# Minibinder design against a Bacillota ubiquinone biosynthesis O-methyltransferase

Target (possibly a single domain): MNEIFRQIPLYKFIMFCNETTMDKVVLDCGAGGNCPPLSLFSEHGYKTHGIEFDINQLKEANMYADEKNQDLNIEDGDMRNLKFEDETFSFVYSYNSVFHMRKEDVLKSINEMKRVLKPRGLLFVNFLTTKDSRYGTGIAIGENQYEQMERNTLVIHSYFEECEPDTYFEDMEILHKEIRLLERIDEGEKIRQGFVDYIVKKI

Starting binder: SDDDDLFFLLLQVSIDIETGELVISEAMLVSDSPNLQEESIPIPKDYEFDPDTGILTVEGFTFKVIDDDDGFEFDLELLSRDDDN

In silico complex, binder last:
């Protein structure tokens, strides 16, 4: 079986998780797609759970899990109202997912992730920043919030100042915060991606 | 098994499907032994990418590029690596 190498921030998160003594139980909020990151966690001995709102991405993720003979436990759901009890998971992450919602919904989702996270558990969340070259394009739908084309589909992108999400985590211990300015290609043009990544610990 | 010297080359890549141009935006070397360790490294300059097959060869590694459907992010399937690496 060939190894699949995921995006660098996910390896940083699993490295932090591996250093704890917590039970290896992890939730992915936004777990859909044709190569779900939960497969990485499963390969490292984690009991996995996932929530995906988009039915097509959910089907893709389950097809991948079946092909790999993995039980990833990815189900339909809404991260703004998680179906899990308080303090269920040692680790929760949402990678490149929350900023596809309006900011009021981002807040609801983060609060749900915190609720289902155990004390001393770790949370990864990342945000699209105003340093991204796509910032300000498309149709404005609120402050720093736009409808933009992505792979021929209109999607919501919420953009954050690099310090703005700090307020989401005032009740948490920030273990790692990283501002990433990455180059990418879109239709023959080099554009800059701007992200800020957080790894935080619940008190 | 005893994998004290095992390490991985992690790459952040972007590919323009119309032109076949590939950009490597970040590179990291990860050693899994004895403690998980990571080190950012200079972005490799000598690489080959075939947009028709999706094969990327870099630093003695051969990868298949996997389109993850999450915008322009891509995962990499390791196909082979050189022994003297």
């Amino acid at each position: 079986m060939n190894e699949i190498f995921r995006q660098i921030p996910l390896y940083k998160f699993i490295m932090f998780c591996n250093e704890t003594t917590m039970d290896k139980v992890v939730l992915d909020c936004g777990a859909g797609g044709n190569c779900p990151p939960l497969s990485l966690f499963s390969e490292h001995g984690y009991k996995t759970h996932g929530i995906e709102f988009d039915i097509n991405q959910l089907k893709e993720a389950n097809m991948y899990a079946d092909e790999k003979n993995q039980d990833l436990n990815i189900e339909d759901g809404d991260m703004r109202n998680l179906k899990f009890e308080d303090e269920t998971f040692s680790f929760v992450y949402s990678y490149n997912s929350v900023f596809h919602m309006r900011k009021e919904d981002v807040l609801k989702s983060i609060n749900e992730m915190k609720r289902v996270l155990k004390p001393r558990g770790l949370l990864f969340v990342n945000f699209l920043t105003t340093k991204d070259s796509r910032y300000g394009t498309g149709i404005a739908i609120g402050e720093n919030q736009y409808e933009q084309m992505e792979r021929n589909t209109l999607v919501i992108h919420s953009y954050f100042e690099e310090c703005e999400p700090d307020t989401y985590f005032e009740d948490m211990e920030i273990l790692h915060k990283e501002i990433r300015l990455l180059e990418r290609i879109d239709e023959g043009e080099k554009i800059r991606q701007g992200f800020v990544d957080y790894i935080v610990k619940k008190i | 098994s005893d994998d004290d010297d095992l390490f991985f080359l992690l790459l952040q890549v972007s590919i323009d499907i119309e032109t076949g141009e590939l950009v490597i935006s970040e590179a990291m070397l990860v050693s899994d032994s004895p403690n998980l360790q990571e080190e950012s490294i200079p972005i490799p300059k000598d690489y080959e990418f075939d947009p028709d097959t999706g094969i990327l060869t870099v630093e003695g590694f051969t990868f298949k590029v996997i389109d993850d459907d999450d915008g322009f992010e891509f995962d990499l399937e390791l196909l082979s690596r050189d022994d003297d690496n």

All structures and outcomes below were predicted by computation, and none was measured in an experiment.

## Round 1: D68F

D68F left predicted binding essentially unchanged, and the starting design remained the baseline. In a binder loop, Asp68 had only grazed target Asn34, and Phe68 found no lasting partner. The pose shifted, bringing gains such as a salt bridge from binder Glu26 to target Arg180 and losses such as that from binder Asp67 to target Arg151. These may have offset each other.

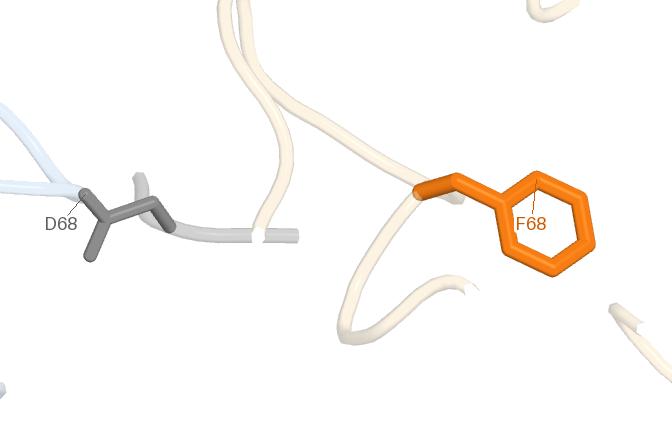
D68F, with the old binder laid onto the new pose and no target residue near enough to draw; close-ups show old side chains in gray, new ones in orange and target residues in blue. The close-ups each come from a single predicted structure, whose polar contacts are dashed; the description keeps to bonds found in a majority of the models.

## Round 2: S14D

With S14D, predicted affinity fell sharply, and the replacement was discarded. Ser14, on the binder's first strand, had rested against target Arg184 and hydrogen-bonded to the Ile185 backbone. The variant could not be placed reliably. Despite the nearby arginine, a carboxylate may be poorly suited to lying against this target strand, which also carries acidic residues.

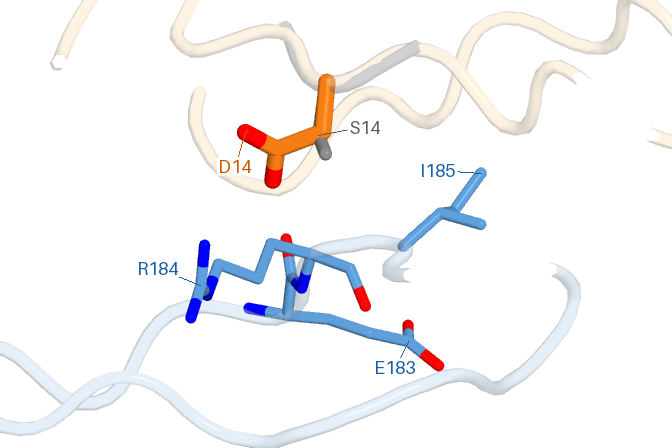
S14D laid onto the earlier pose, with target Glu183, Arg184 and Ile185.

## Round 3: D69S/E73D/F74Y

D69S/E73D/F74Y improved predicted binding and became the baseline. Binder loop residue Asp69 had bonded to target Asn34 and Arg151 while lying near the like-charged Glu60; Ser69 merely brushed Arg151. In the same loop, Glu73 had hydrogen-bonded to target Tyr95 and Asn96, whereas Asp73 made only light contacts. On strand 7, Tyr74 preserved the backbone hydrogen bond from Phe74 to target Gln7. Relief of repulsion from Glu60 may have helped, but the contacts did not clearly explain the gain, and no replacement was tested alone.

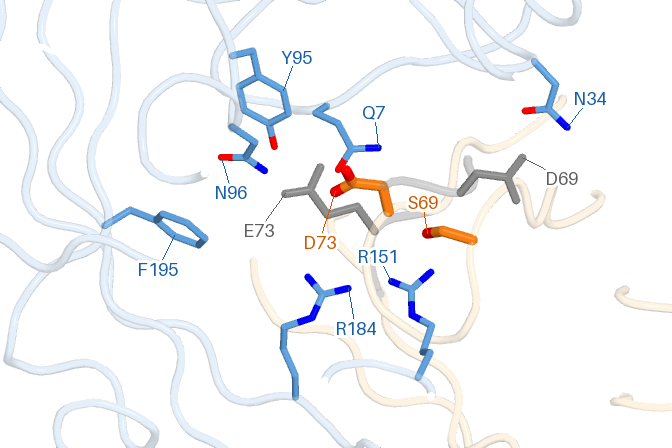
E73D and D69S, with target Gln7, Asn34, Tyr95, Asn96, Arg151, Arg184 and Phe195.

## Round 4: I43P

Predicted binding was reduced by I43P, which was not kept. Neither side chain at this binder loop position engaged the target persistently, and binder Ser69 even gained a backbone hydrogen bond to target Arg151. The contacts did not account for the decline; proline may have constrained the loop unfavorably.

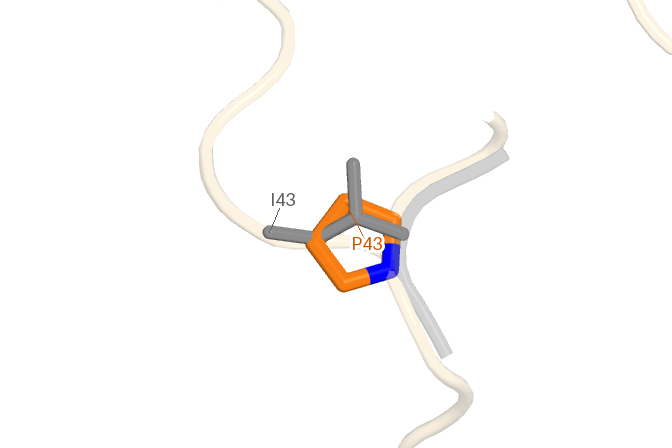
I43P, with the old binder laid onto the new pose and no target residue within drawing range.

## Round 5: M28F

M28F lowered predicted affinity, so the baseline stood. Met28, on binder strand 2, had lain against Ile8 and Lys12 of a target helix, while Phe28 reached only Ile8. Binder Glu38 gained contact with target Lys12, but binder Glu26 lost target Ile8. The rigid ring apparently fitted less well than methionine among these neighbors.

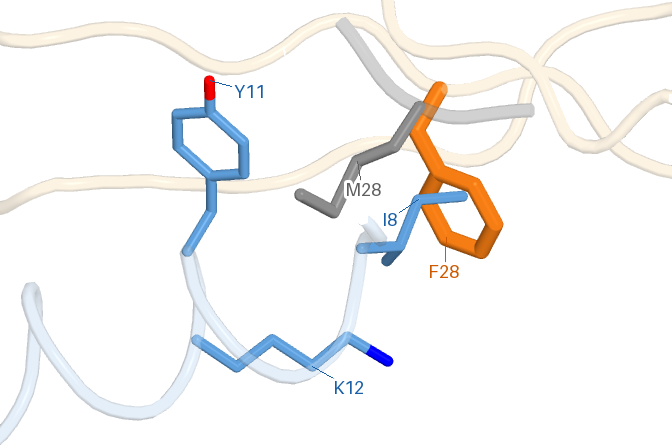
M28F, with target Ile8, Tyr11 and Lys12.

## Round 6: S14A

S14A reduced predicted binding and was dropped. Binder Ala14 still touched target Arg184 but lacked serine's hydrogen bond to the Ile185 backbone. Removing the hydroxyl probably cost a polar anchor without adding surface to compensate.

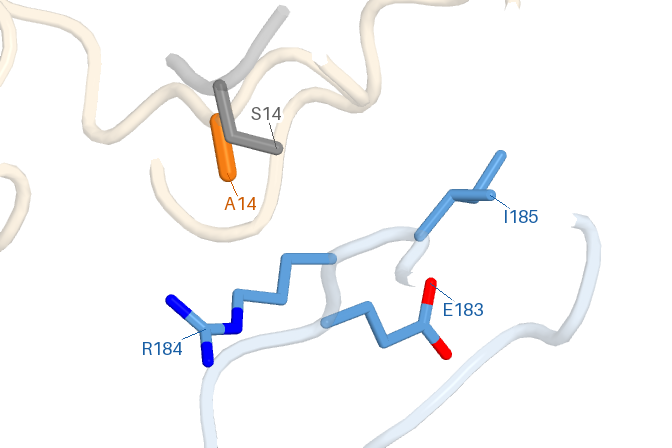
S14A, with target Glu183, Arg184 and Ile185.

## Round 7: F8V/E26L

A large fall in predicted affinity followed F8V/E26L, and the baseline was retained. On binder strand 1, Phe8 had stacked against target Phe5, whereas Val8 met Tyr11 instead. On strand 2, Glu26 had touched target Ile8 and formed a salt bridge with Arg180, albeit near the like-charged Glu178; Leu26 held no contact. Binder Leu10 also lost target Phe5, and binder Ser14 lost its contacts. Either the smaller hydrophobic group or the missing charge could have been responsible.

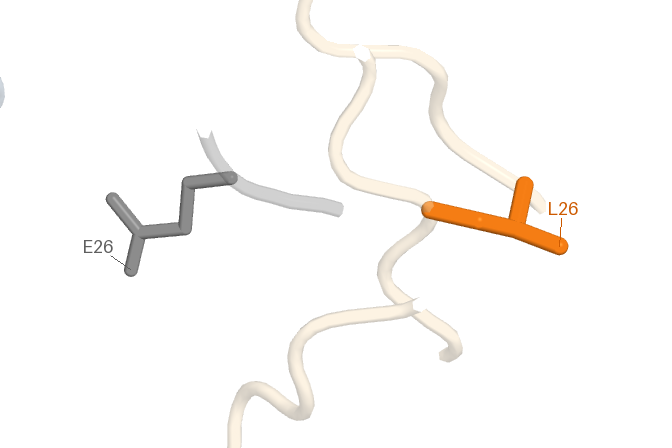
E26L, with the old binder laid onto the new pose and no target residue close enough to show.

## Round 8: L76Q

L76Q greatly reduced predicted binding and was set aside. Leu76, on binder strand 7, had paired backbone to backbone with target Phe5, and the variant gave no dependable pose. Glutamine can make the same backbone bond, so leucine's nonpolar side chain may have been holding the strand in position.

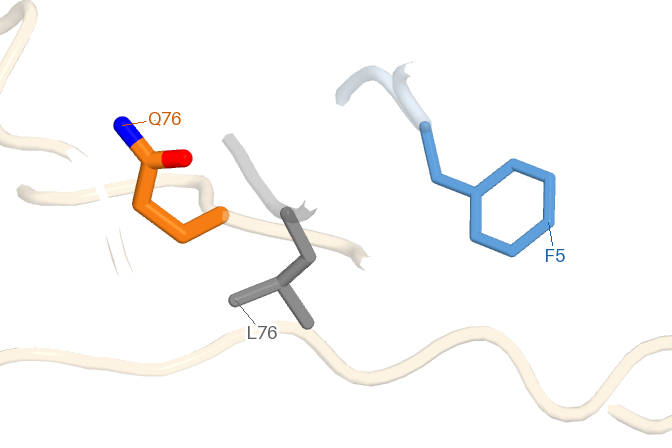
L76Q laid onto the earlier pose, with target Phe5.

## Round 9: L79K

Predicted affinity fell steeply with L79K, leaving the baseline in place. Leu79, also on binder strand 7, had only skimmed target Asn2, yet the variant's placement was uncertain. So slight a contact did not explain the loss, which may reflect an effect on the binder's own fold.

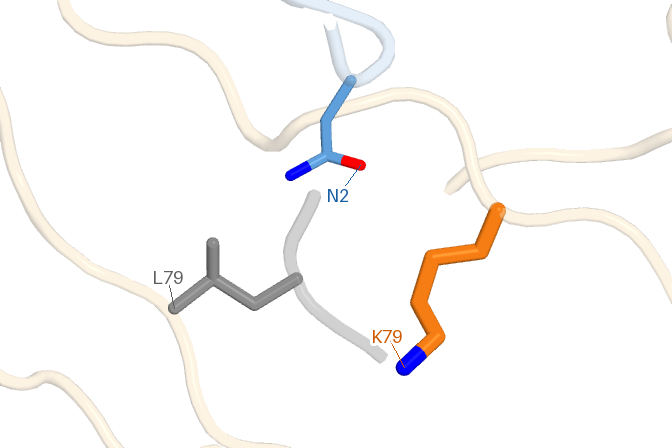
L79K laid onto the earlier pose, with target Asn2.

## Round 10: E38N/E77D

E38N/E77D reduced predicted binding substantially and was not carried forward. Glu38, on binder strand 3, had leaned on target Met15. Glu77, on strand 7, had hydrogen-bonded to target Asn2 and lain against Asn2 and Ile4. No reliable complex emerged. Both replacements shortened a side chain and might have removed needed reach, but their effects could not be separated.

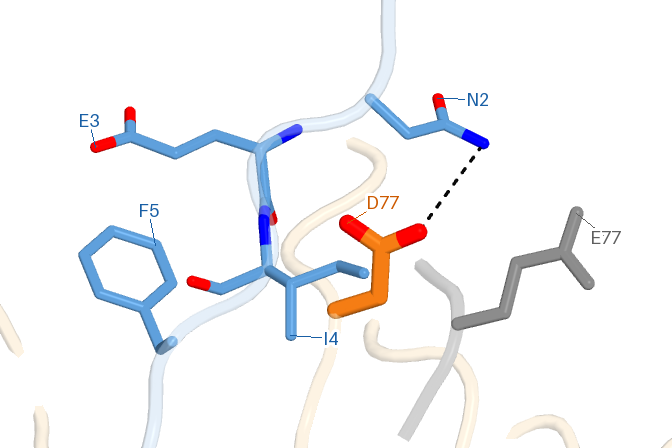
E77D, with target Asn2, Glu3, Ile4 and Phe5.

## Round 11: S14L/E18H

Under S14L/E18H, predicted affinity fell markedly, and both replacements were discarded. Binder Leu14 kept the contact with target Arg184 but gave up the hydrogen bond to Ile185. In the adjoining binder loop, His18 met target Asp186 and Glu187, where Glu18 had only grazed Glu187. Binder Asp16 moved close to the like-charged target Asp186 and lost its bond to Gly188, while binder Glu21 and Val23 lost target Ile185. This edge of the interface seemed to loosen, through either replacement or both.

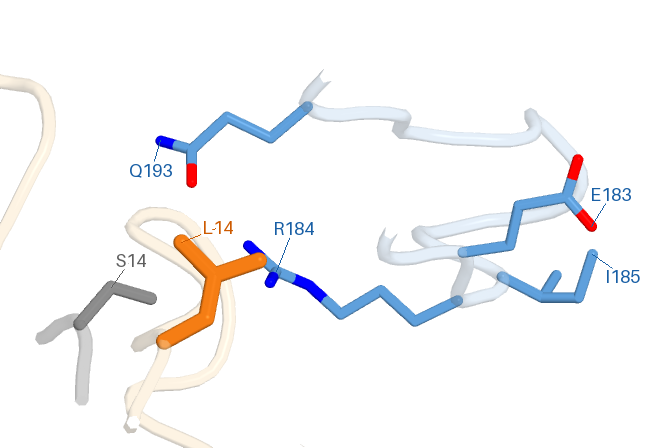
S14L, with target Glu183, Arg184, Ile185 and Gln193.

## Round 12: L10R/D75E

L10R/D75E left predicted binding far weaker, and the baseline was unaltered. Leu10, on binder strand 1, had nestled among target Phe5, Ile8 and Tyr11. Asp75, on strand 7, had touched target Arg6 and Cys35 and hydrogen-bonded to Gln7. The variant had no trustworthy pose. A charged arginine in that hydrophobic patch was a plausible cause, although the longer Glu75 could also have contributed.

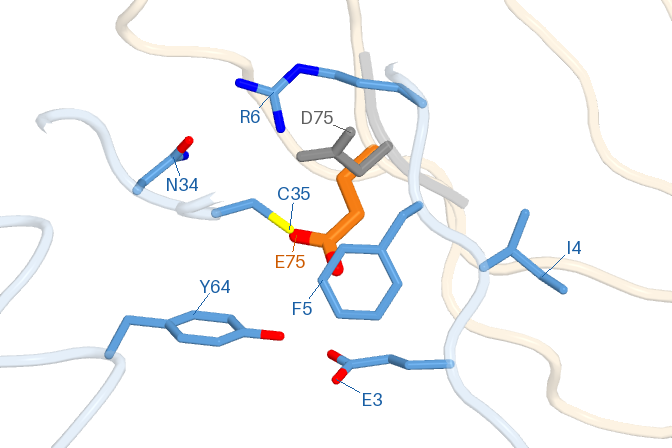
D75E, with target Glu3, Ile4, Phe5, Arg6, Asn34, Cys35 and Tyr64.

## Round 13: M28F/E38L

With M28F/E38L, predicted affinity rose sharply, and the pair entered the baseline. Binder Phe28 now retained both target Ile8 and Lys12, as methionine had. Binder Leu38 added target Tyr11 to the Met15 contact made by glutamate. Binder Val30 gained target Phe5 and Tyr11, and binder Leu36 also reached Tyr11.

Because M28F alone had been unfavorable, adding E38L made the difference, probably by letting a continuous nonpolar surface close over the target helix. Whether Leu38 needed Phe28 was not tested.

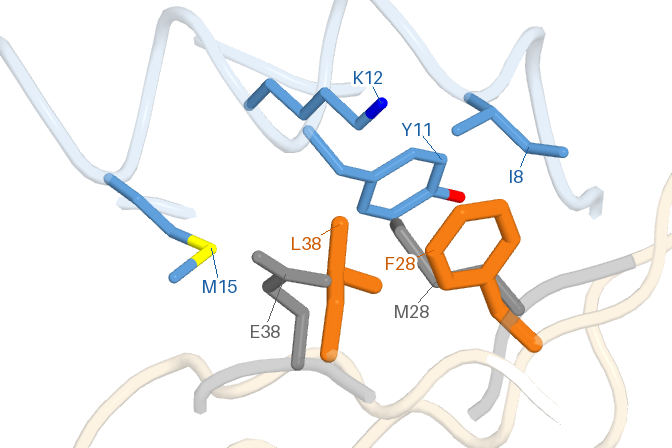
E38L and M28F, with target Ile8, Tyr11, Lys12 and Met15.

## Round 14: S14F

S14F improved predicted binding and was adopted into the baseline. Binder Ser14 had by now been contacting only target Arg184, whereas Phe14 spread across Leu182, Glu183, Arg184 and Gln193. Binder Ser25 gained a hydrogen bond to the target's Glu183 backbone. The ring's broad coverage, which neither alanine nor leucine had achieved in the earlier baseline, apparently outweighed binder Asp16 approaching the like-charged target Asp186 and binder Phe72 losing target Glu150.

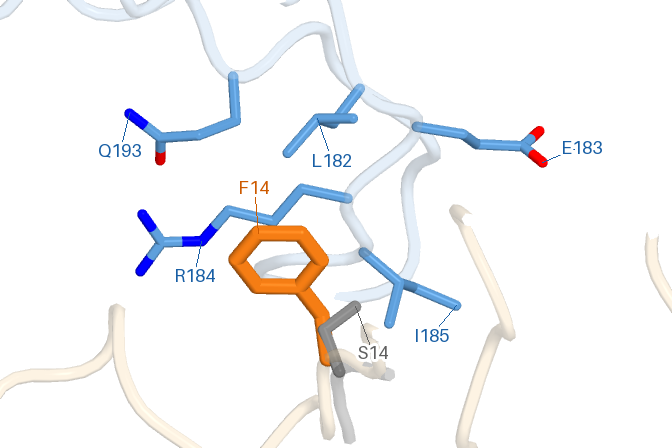
S14F, with target Leu182, Glu183, Arg184, Ile185 and Gln193.

## Round 15: F14T/S40L

Predicted binding was strongly reduced by F14T/S40L, which was not retained. Binder Thr14 touched only target Arg184, and the bond from binder Ser25 to target Glu183 disappeared. On binder strand 3, neither Ser40 nor Leu40 held a target contact. Loss of the ring was the likelier cause, though an indirect effect of S40L could not be excluded.

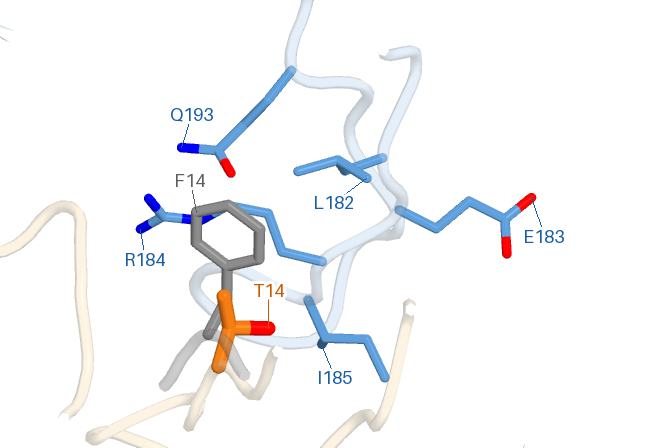
F14T, with target Leu182, Glu183, Arg184, Ile185 and Gln193.

## Resulting design

The best design came from round 14 and carried S14F/M28F/E38L/D69S/E73D/F74Y. Its interface was modelled with confidence, and its predicted binding was much improved over the start.

Final binder: SDDDDLFFLLLQVFIDIETGELVISEAFLVSDSPNLQLESIPIPKDYEFDPDTGILTVEGFTFKVIDDSDGFDYDLELLSRDDDN

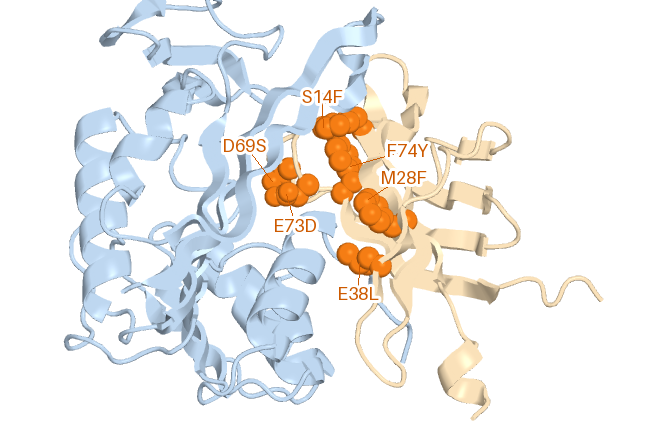
The whole final complex, with the target in pale blue, the binder in pale orange and side chains that differ from the start as orange spheres.

## What the predictions favor

The predictions favored nonpolar cover for target Phe5, Ile8, Tyr11 and Met15, supplied by binder Phe8, Leu10, Phe28, Val30, Leu36 and Leu38. Phe28 was favorable only in the company of Leu38. Against target Leu182 to Arg184 and Gln193, a broad aromatic side chain at binder position 14 did best, and serine was preferred to alanine or aspartate.

The modelled interface also rested on backbone hydrogen bonds from binder Tyr74, Leu76 and Leu78 to target Gln7, Phe5 and Glu3, flanked by polar contacts from binder Asp75 and Glu77. Binder Phe72 lay among target Phe99, Leu128 and Phe195, though it was never varied.

The predictions argued against glutamine at binder position 76, lysine at 79 and proline at 43, showing that side chains with little direct target contact can still matter. On the weaker evidence of paired replacements, they also discouraged a charge at 10, smaller side chains at 8, 14, 38 and 77, and removal of the acid at 26.